Scientist: The target is an ImmA/IrrE family metallo-endopeptidase from Phyllobacterium, possibly just one domain: MNIALAREMMVYAADLLKYRCPNDPPEIRVEPDLKCLGQIRWSWLRPPVITLRHWRDGNLKDQGVLVHELAHHVQRENGVDMTDNVSYQYDKTEVEAITAQCRWLQSKGENPRDQLSEASIFKMTGDREFAKMEWLDSQPIGARFNTRRISGDFALR

The starting design is a 65-residue minibinder: MFDLPKREEFKSDEDYREYLAMYLYLVLLVFTDDEERQKYVSYIKEVAGDDFEEVYDMAIKILNR

The predicted pose of the binder on its target:
């Protein structure tokens, strides 16, 4: 993974969304068995890690997925509450991440509509059950069974 | 196309209008095909009713930031 590119994307997302840019991007891993295209995980004991299903050099869809997750990292580092799925806060944080993804793709000459997954589109329509299932599917298998306790973020509000 | 949340799920009219504006903003950002976009815009207009102009103004402010 090119750390310089990841830093560029993180700076782009922070500037676009009007947040303070964190000093460093989180660790980024590629796991072909990941059930979603990308996810970010953290806990009060562990630093954040972004996991991607694919990373193909020069692939703009993969870059869009990474920018989406980096936007969540920026949100978290700025104190945005990422856990409140009852007050529609989750929907608002997804709108910002999708914005960063779309604007990044546009800046590379791509039509975001062609690059977004159906899951991302469904999040835009406010389908909370679908968006929640997509998030749960993005977790490692063990974490999925304990997501409400391990993540805490779904359970705190 | 999925149903938007109902007004009663929100604490206030202002919160609901803000949500509709965020949804409209994403529709304007993502859908470049006029027919597909107009379908979603027409749905939001139907849901927002008399509030649609305010919802639209908020969405444009977000889009232009």
């Amino acid at each position: 993974m090119n750390i310089a590119l990841a830093r560029e994307m993180m700076v782009y997302a922070a500037d676009l969304l009007k947040y303070r840019c964190p000093n460093d991007p989180p660790e980024i891993r590629v796991e072909p068995d990941l059930k979603c295209l990308g996810q970010i995980r953290w806990s009060w004991l562990r630093p954040p890690v972004i996991t991607l299903r694919h990373w193909r050099d020069g692939n703009l869809k993969d870059q869009g997925v990474l920018v989406h997750e980096l936007a969540h990292h920026v949100q978290r580092e700025n104190g945005v509450d990422m856990t409140d799925n009852v007050s529609y806060q989750y929907d608002k944080t997804e709108v910002e991440a999708i914005t960063a993804q779309c604007r990044w793709l546009q800046s590379k000459g791509e039509n975001p509509r062609d690059q977004l997954s159906e899951a991302s589109i469904f999040k835009m329509t406010g389908d909370r059950e679908f968006a929640k299932m997509e998030w749960l599917d993005s977790q490692p298998i063990g974490a999925r069974f304990n997501t409400r306790r391990i993540s805490g973020d779904f359970a705190l509000r | 196309m999925f149903d938007l949340p109902k007004r009663e799920e929100f604490k206030s009219d202002e919160d609901y209008r803000e949500y509709l504006a965020m949804y409209l903003y994403l529709v304007l950002l993502v859908f470049t095909d006029d027919e597909e976009r107009q379908k979603y815009v027409s749905y939001i207009k139907e849901v927002a009713g008399d509030d649609f102009e305010e919802v639209y103004d908020m969405a444009i402010k977000i889009l232009n930031r």

Where does it sit?

Colleague: Mainly against the target helix bearing Tyr88, Val95 and Arg103, and the stretch from Arg113 to Thr125. All structures and outcomes here are computed, and none comes from an assay.

Scientist: Binder Leu26, in the first helix, rests against target Val95, Ile98 and Met124. Is binding preserved in the L26T variant?

Colleague: No, it's predicted to be reduced, with no reliable pose. Threonine is probably too short and polar for this greasy patch.

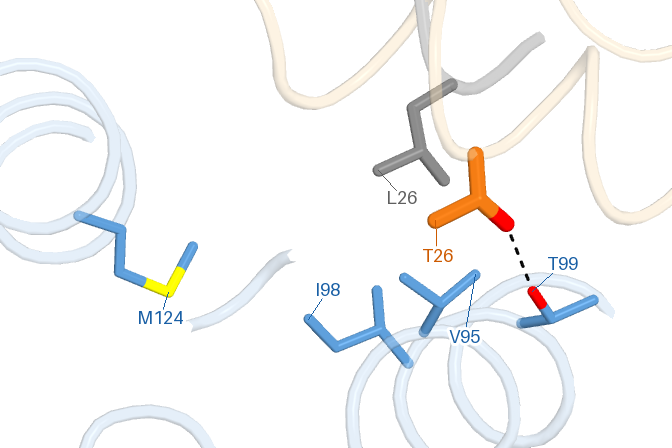
L26T near target Val95, Ile98, Thr99 and Met124, with the old side chain gray, the new one orange and target residues blue. Dashes in these pictures mark polar contacts in a single prediction; the text follows the consensus of the predictions, so the two can differ.

Scientist: Choose one label for L26E, at that same leucine: beneficial, detrimental, or neutral.

Colleague: Detrimental, as modelled, and the placement is again uncertain. Burying a charge among nonpolar side chains is likely costly.

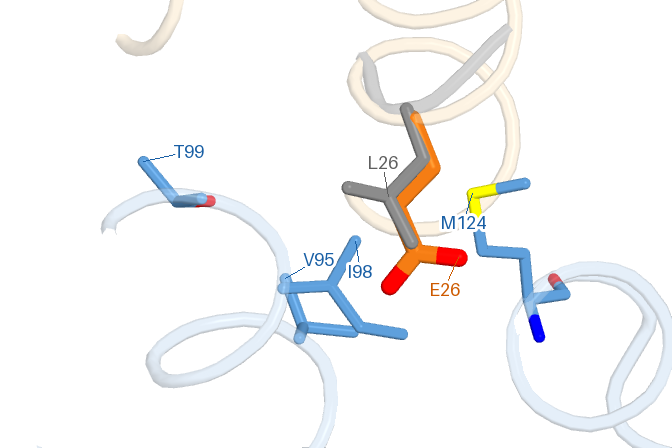
L26E overlaid on the parent pose, near target Val95, Ile98 and Met124.

Scientist: Binder Leu29, a turn along, contacts target Thr99, Cys102 and Arg103. Is L29Y likely to hurt the interaction?

Colleague: Yes, it likely hurts it. No dependable pose emerges, perhaps because the ring is too bulky here.

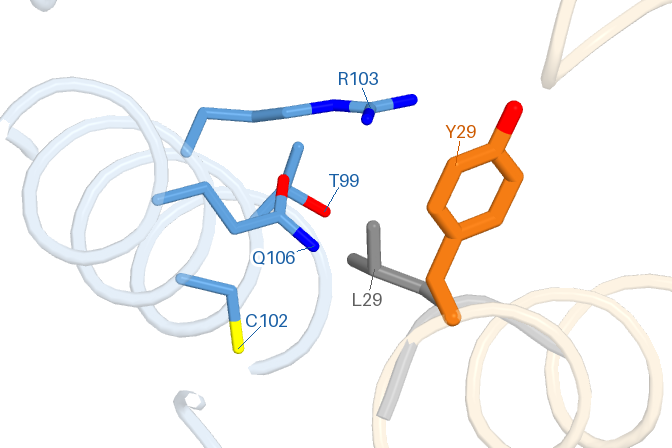
L29Y overlaid on the parent pose, near target Thr99, Cys102 and Arg103.

Scientist: Binder Leu63, in the third helix, hydrogen-bonds through its backbone to target Arg103. Does binding rise after L63V?

Colleague: No, predicted binding falls, and the pose is uncertain. A backbone contact doesn't explain that, though valine may suit the helix less well.

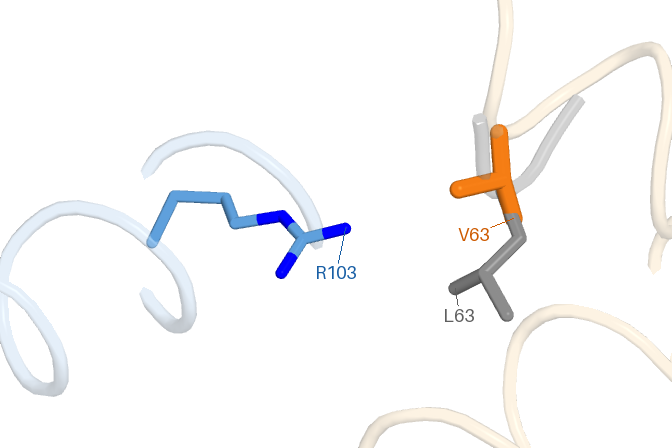
L63V overlaid on the parent pose, near target Arg103.

Scientist: Binder Lys11, in a loop, has no lasting target contact. Tyr23 lies against target Met124 and Thr125, while Tyr25 touches Val95 and hydrogen-bonds to Thr99. Is binding preserved with K11E+Y23K+Y25H?

Colleague: Preserved and improved, the predictions say, so this becomes the parent sequence. The binder shifts. Its Lys23 pairs with target Asp91, touches Val95 and hydrogen-bonds to the Met124 backbone. His25 stays against target Thr99, Glu11 has no steady partner, and binder Glu18 loses its salt bridge to target Lys92. No single substitution can be credited.

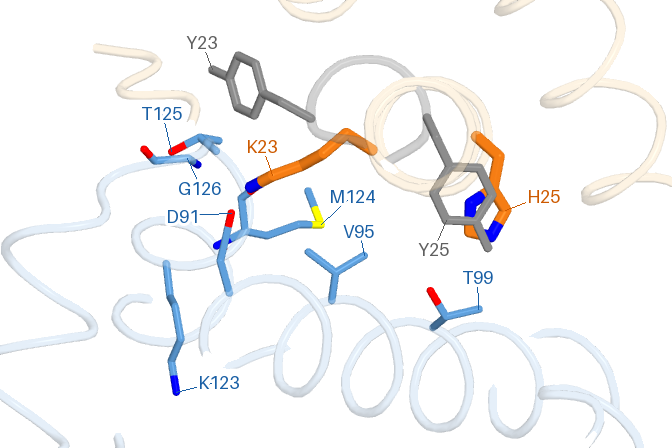
Y23K+Y25H near target Asp91, Val95, Thr99 and Met124.

Scientist: Binder Leu26 now meets target Ile98, Thr99, Cys102 and Met124. Which label fits L26T in this parent sequence?

Colleague: Detrimental, by a large predicted margin, with no trustworthy pose. The shifted interface still seems to need leucine's nonpolar bulk.

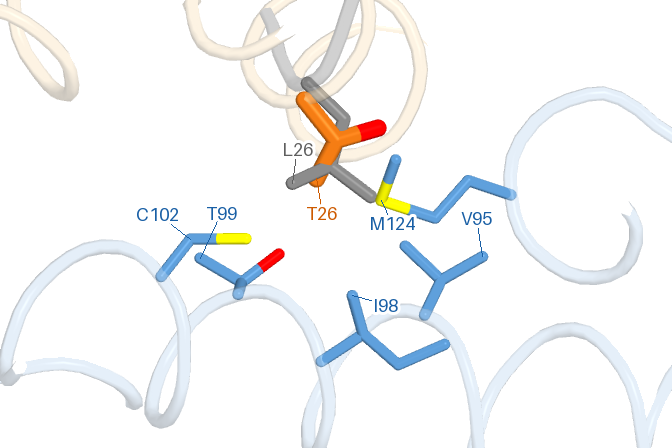
L26T near target Ile98, Thr99, Cys102 and Met124.

Scientist: Binder Val30 touches target Cys102, Arg113, Leu116 and Met124. Phe31, just past the helix, touches Arg113, Met124 and Thr125, and Leu63 keeps its backbone bond to Arg103. Would V30E+F31M+L63Y hurt?

Colleague: Yes, it likely hurts badly, and the binder can't be placed reliably. Burying Glu30 is a plausible cause, but the three effects can't be separated.

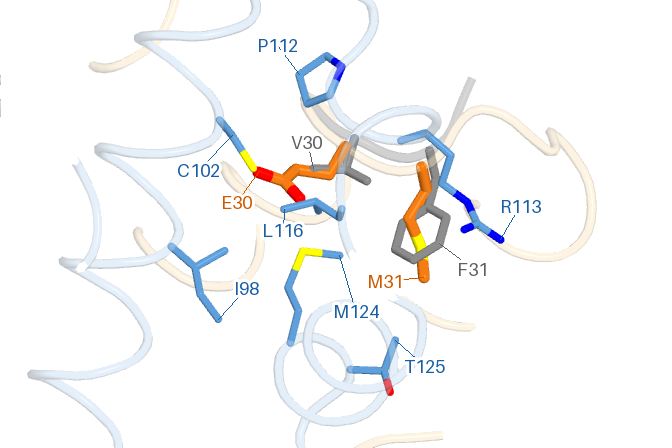
V30E+F31M overlaid on the parent pose, near target Cys102, Arg113, Leu116 and Met124.

Scientist: Binder Pro5, in the opening loop, leans on target Tyr88 and Arg128. Does binding rise after P5F?

Colleague: No, it stays about flat in the predictions, so proline remains. The ring also reaches target Ser87 and Asp91, while binder Arg65 loses a hydrogen bond to the target's Leu16 backbone. Extra contact here apparently adds little.

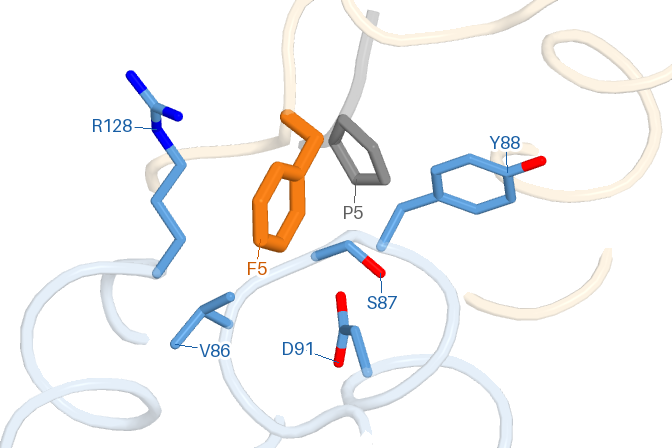
P5F near target Ser87, Tyr88, Asp91 and Arg128.

Scientist: Binder Glu9, in that loop, forms a salt bridge with target Arg128. Is binding preserved with E9D?

Colleague: Preserved and improved, as computed, and it joins the parent sequence. Asp9 gives up the bridge and only grazes target Tyr88. However, binder Met1 gains a backbone hydrogen bond with target Arg128, Asp3 meets Phe122, and Leu4 meets Thr125. The shorter side chain may let the loop settle better.

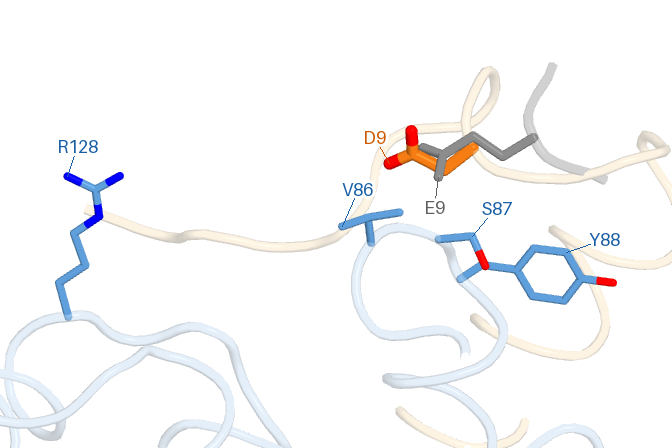
E9D near target Tyr88 and Arg128.

Scientist: Binder Phe10 rests on target Tyr88, which Glu11 just brushes. Lys39, in the second helix, pairs with target Asp127. How would you label F10K+E11R+K39E?

Colleague: Detrimental, by prediction. Lys10 and Arg11 only skim target Tyr88, and Glu39 has no steady partner. The binder moves, and its Met1 and Asp3 lose contacts. Losing the aromatic packing or the salt bridge could each matter.

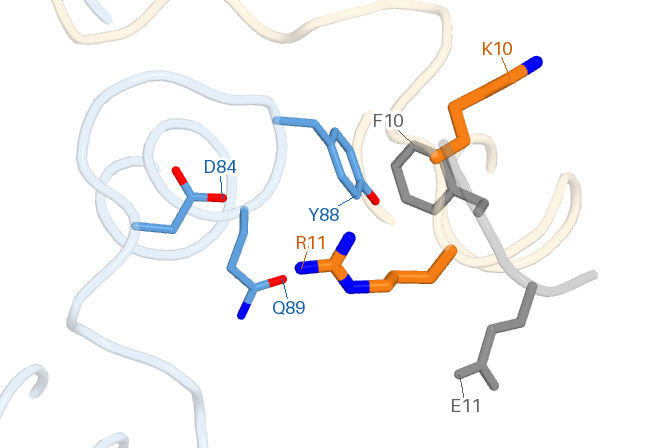
F10K+E11R near target Asp84, Tyr88 and Gln89.

Scientist: Binder Leu4, in the opening loop, lies against target Thr125 and Gly126. Is L4E likely to hurt?

Colleague: No, it should actually help, and it enters the parent sequence. Glu4 hydrogen-bonds to the target's Gly126 backbone, which may suit a polar partner. Binder His25 gains a hydrogen bond to target Arg103, although Tyr19 and Lys23 lose their polar links to Asp91.

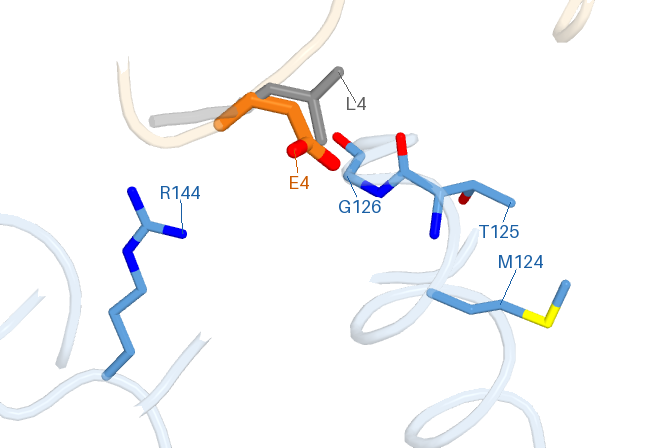
L4E near target Thr125, Gly126 and Arg144.

Scientist: Binder Tyr19, in the first helix, lies against target Asp91 and Lys92. Does binding rise after Y19R?

Colleague: No, it's predicted to fall. Arg19 and Lys23 both pair with target Asp91, but binder His25 and Leu63 lose hydrogen bonds to target Arg103. The charge pairs apparently don't make up for those bonds and the ring's packing.

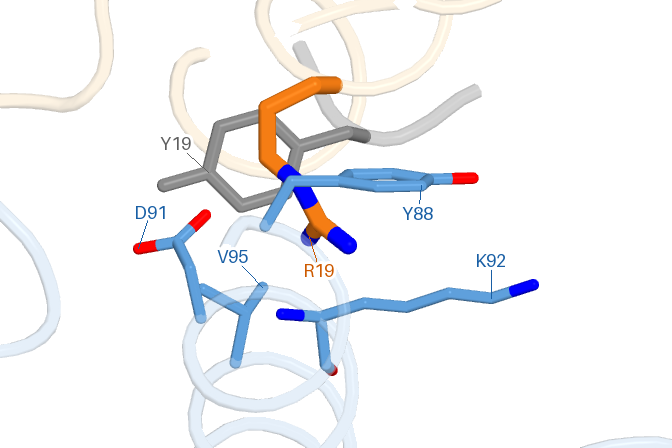
Y19R near target Tyr88, Asp91 and Lys92.

Scientist: Binder Lys23 touches target Val95 and hydrogen-bonds to the Met124 backbone. Does K23R preserve binding?

Colleague: It's predicted to improve it, so the parent sequence takes arginine. Arg23 keeps both contacts, nestles against target Met124 and adds a bond to the Thr125 backbone. Its extra hydrogen-bond donors probably suit these backbone carbonyls, even as the binder's first three residues shed contacts.

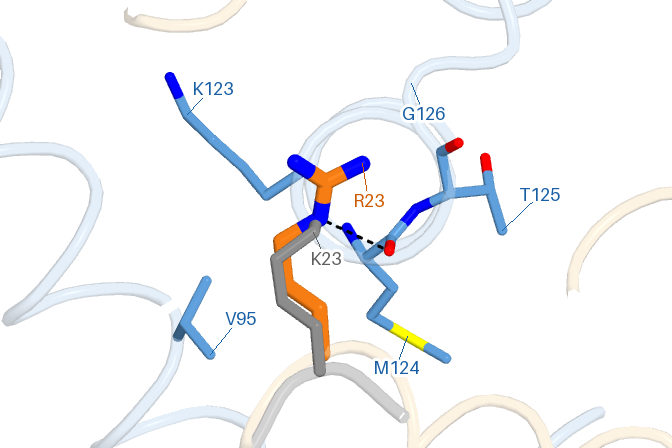
K23R near target Val95, Met124 and Thr125.

Scientist: Binder Lys39 still pairs with target Asp127. What label does K39E get on its own?

Colleague: Detrimental, and strongly so in the predictions. Glu39 finds no lasting partner, and binder Tyr40 also loses its packing and hydrogen bond with Asp127. Repulsion between the acids is the likely reason.

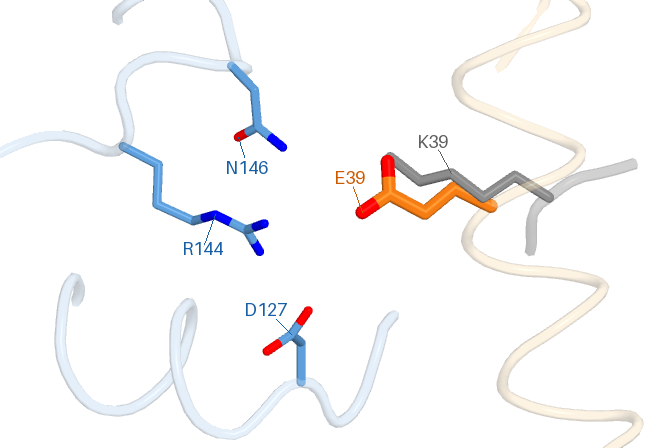
K39E near target Asp127, Arg144 and Asn146.

Scientist: Binder Glu18, in the first helix, only grazes target Lys92. Would E18Q hurt?

Colleague: Yes, it likely does. Gln18 grazes the same lysine, so the contacts explain little. A longer-range attraction may be lost.

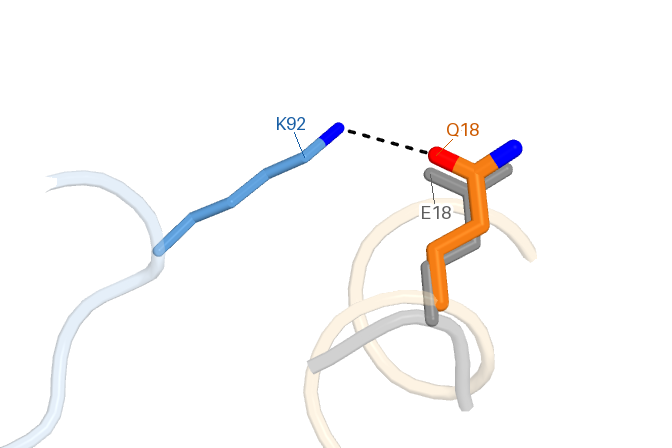
E18Q near target Lys92.

Scientist: Binder Tyr19 still lies against target Asp91 and Lys92. Does binding rise after Y19I?

Colleague: No, predicted binding falls sharply. Ile19 touches target Tyr88 and Lys92, but the binder shifts, separating its Pro5 from target Asp91, Met22 from Thr99, and Arg23 from Val95. Since arginine also fares worse, tyrosine's flat ring may help seat the helix.

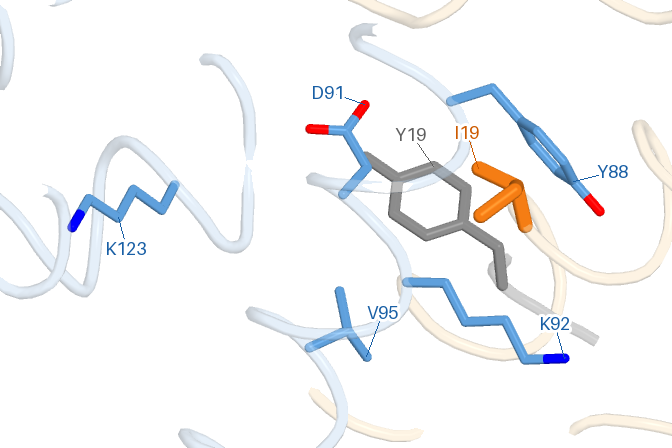
Y19I near target Tyr88, Asp91, Lys92 and Val95.

Scientist: Which design comes out best overall?

Colleague: The one carrying L4E+E9D+K11E+Y23R+Y25H relative to the start. Its predicted binding is far better, and its interface is modelled with confidence: MFDEPKREDFESDEDYREYLAMRLHLVLLVFTDDEERQKYVSYIKEVAGDDFEEVYDMAIKILNR

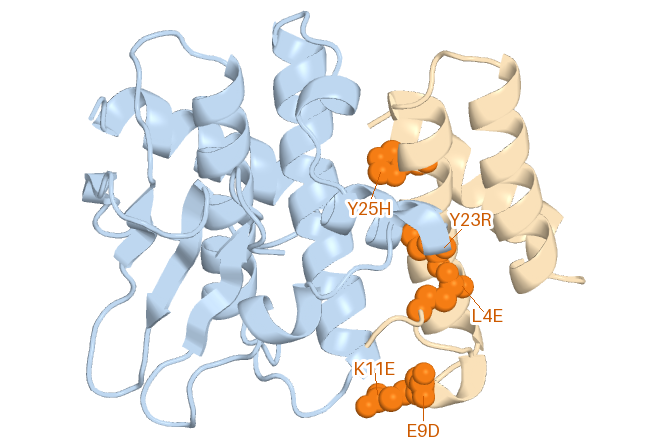
The final complex, with the target pale blue, the binder pale orange and side chains that differ from the start as orange spheres.

Scientist: So what does this target want from a binder?

Colleague: The predictions favor a nonpolar core of binder Leu26, Leu29, Val30 and Phe31 over the target patch around Ile98, Cys102 and Met124, though the last two binder positions change only together. Around it, they favor arginine at binder position 23 for the target's Met124 and Thr125 backbone, tyrosine at 19 against Asp91 and Lys92, and lysine at 39 facing Asp127. They also prefer binder Glu4, Asp9, Glu18 and Leu63, for less certain reasons.

They disfavor threonine or glutamate at binder position 26, tyrosine at 29, arginine or isoleucine at 19, and above all an acid opposite target Asp127. An added salt bridge or contact does not guarantee better predicted binding, especially when the rest of the interface loosens.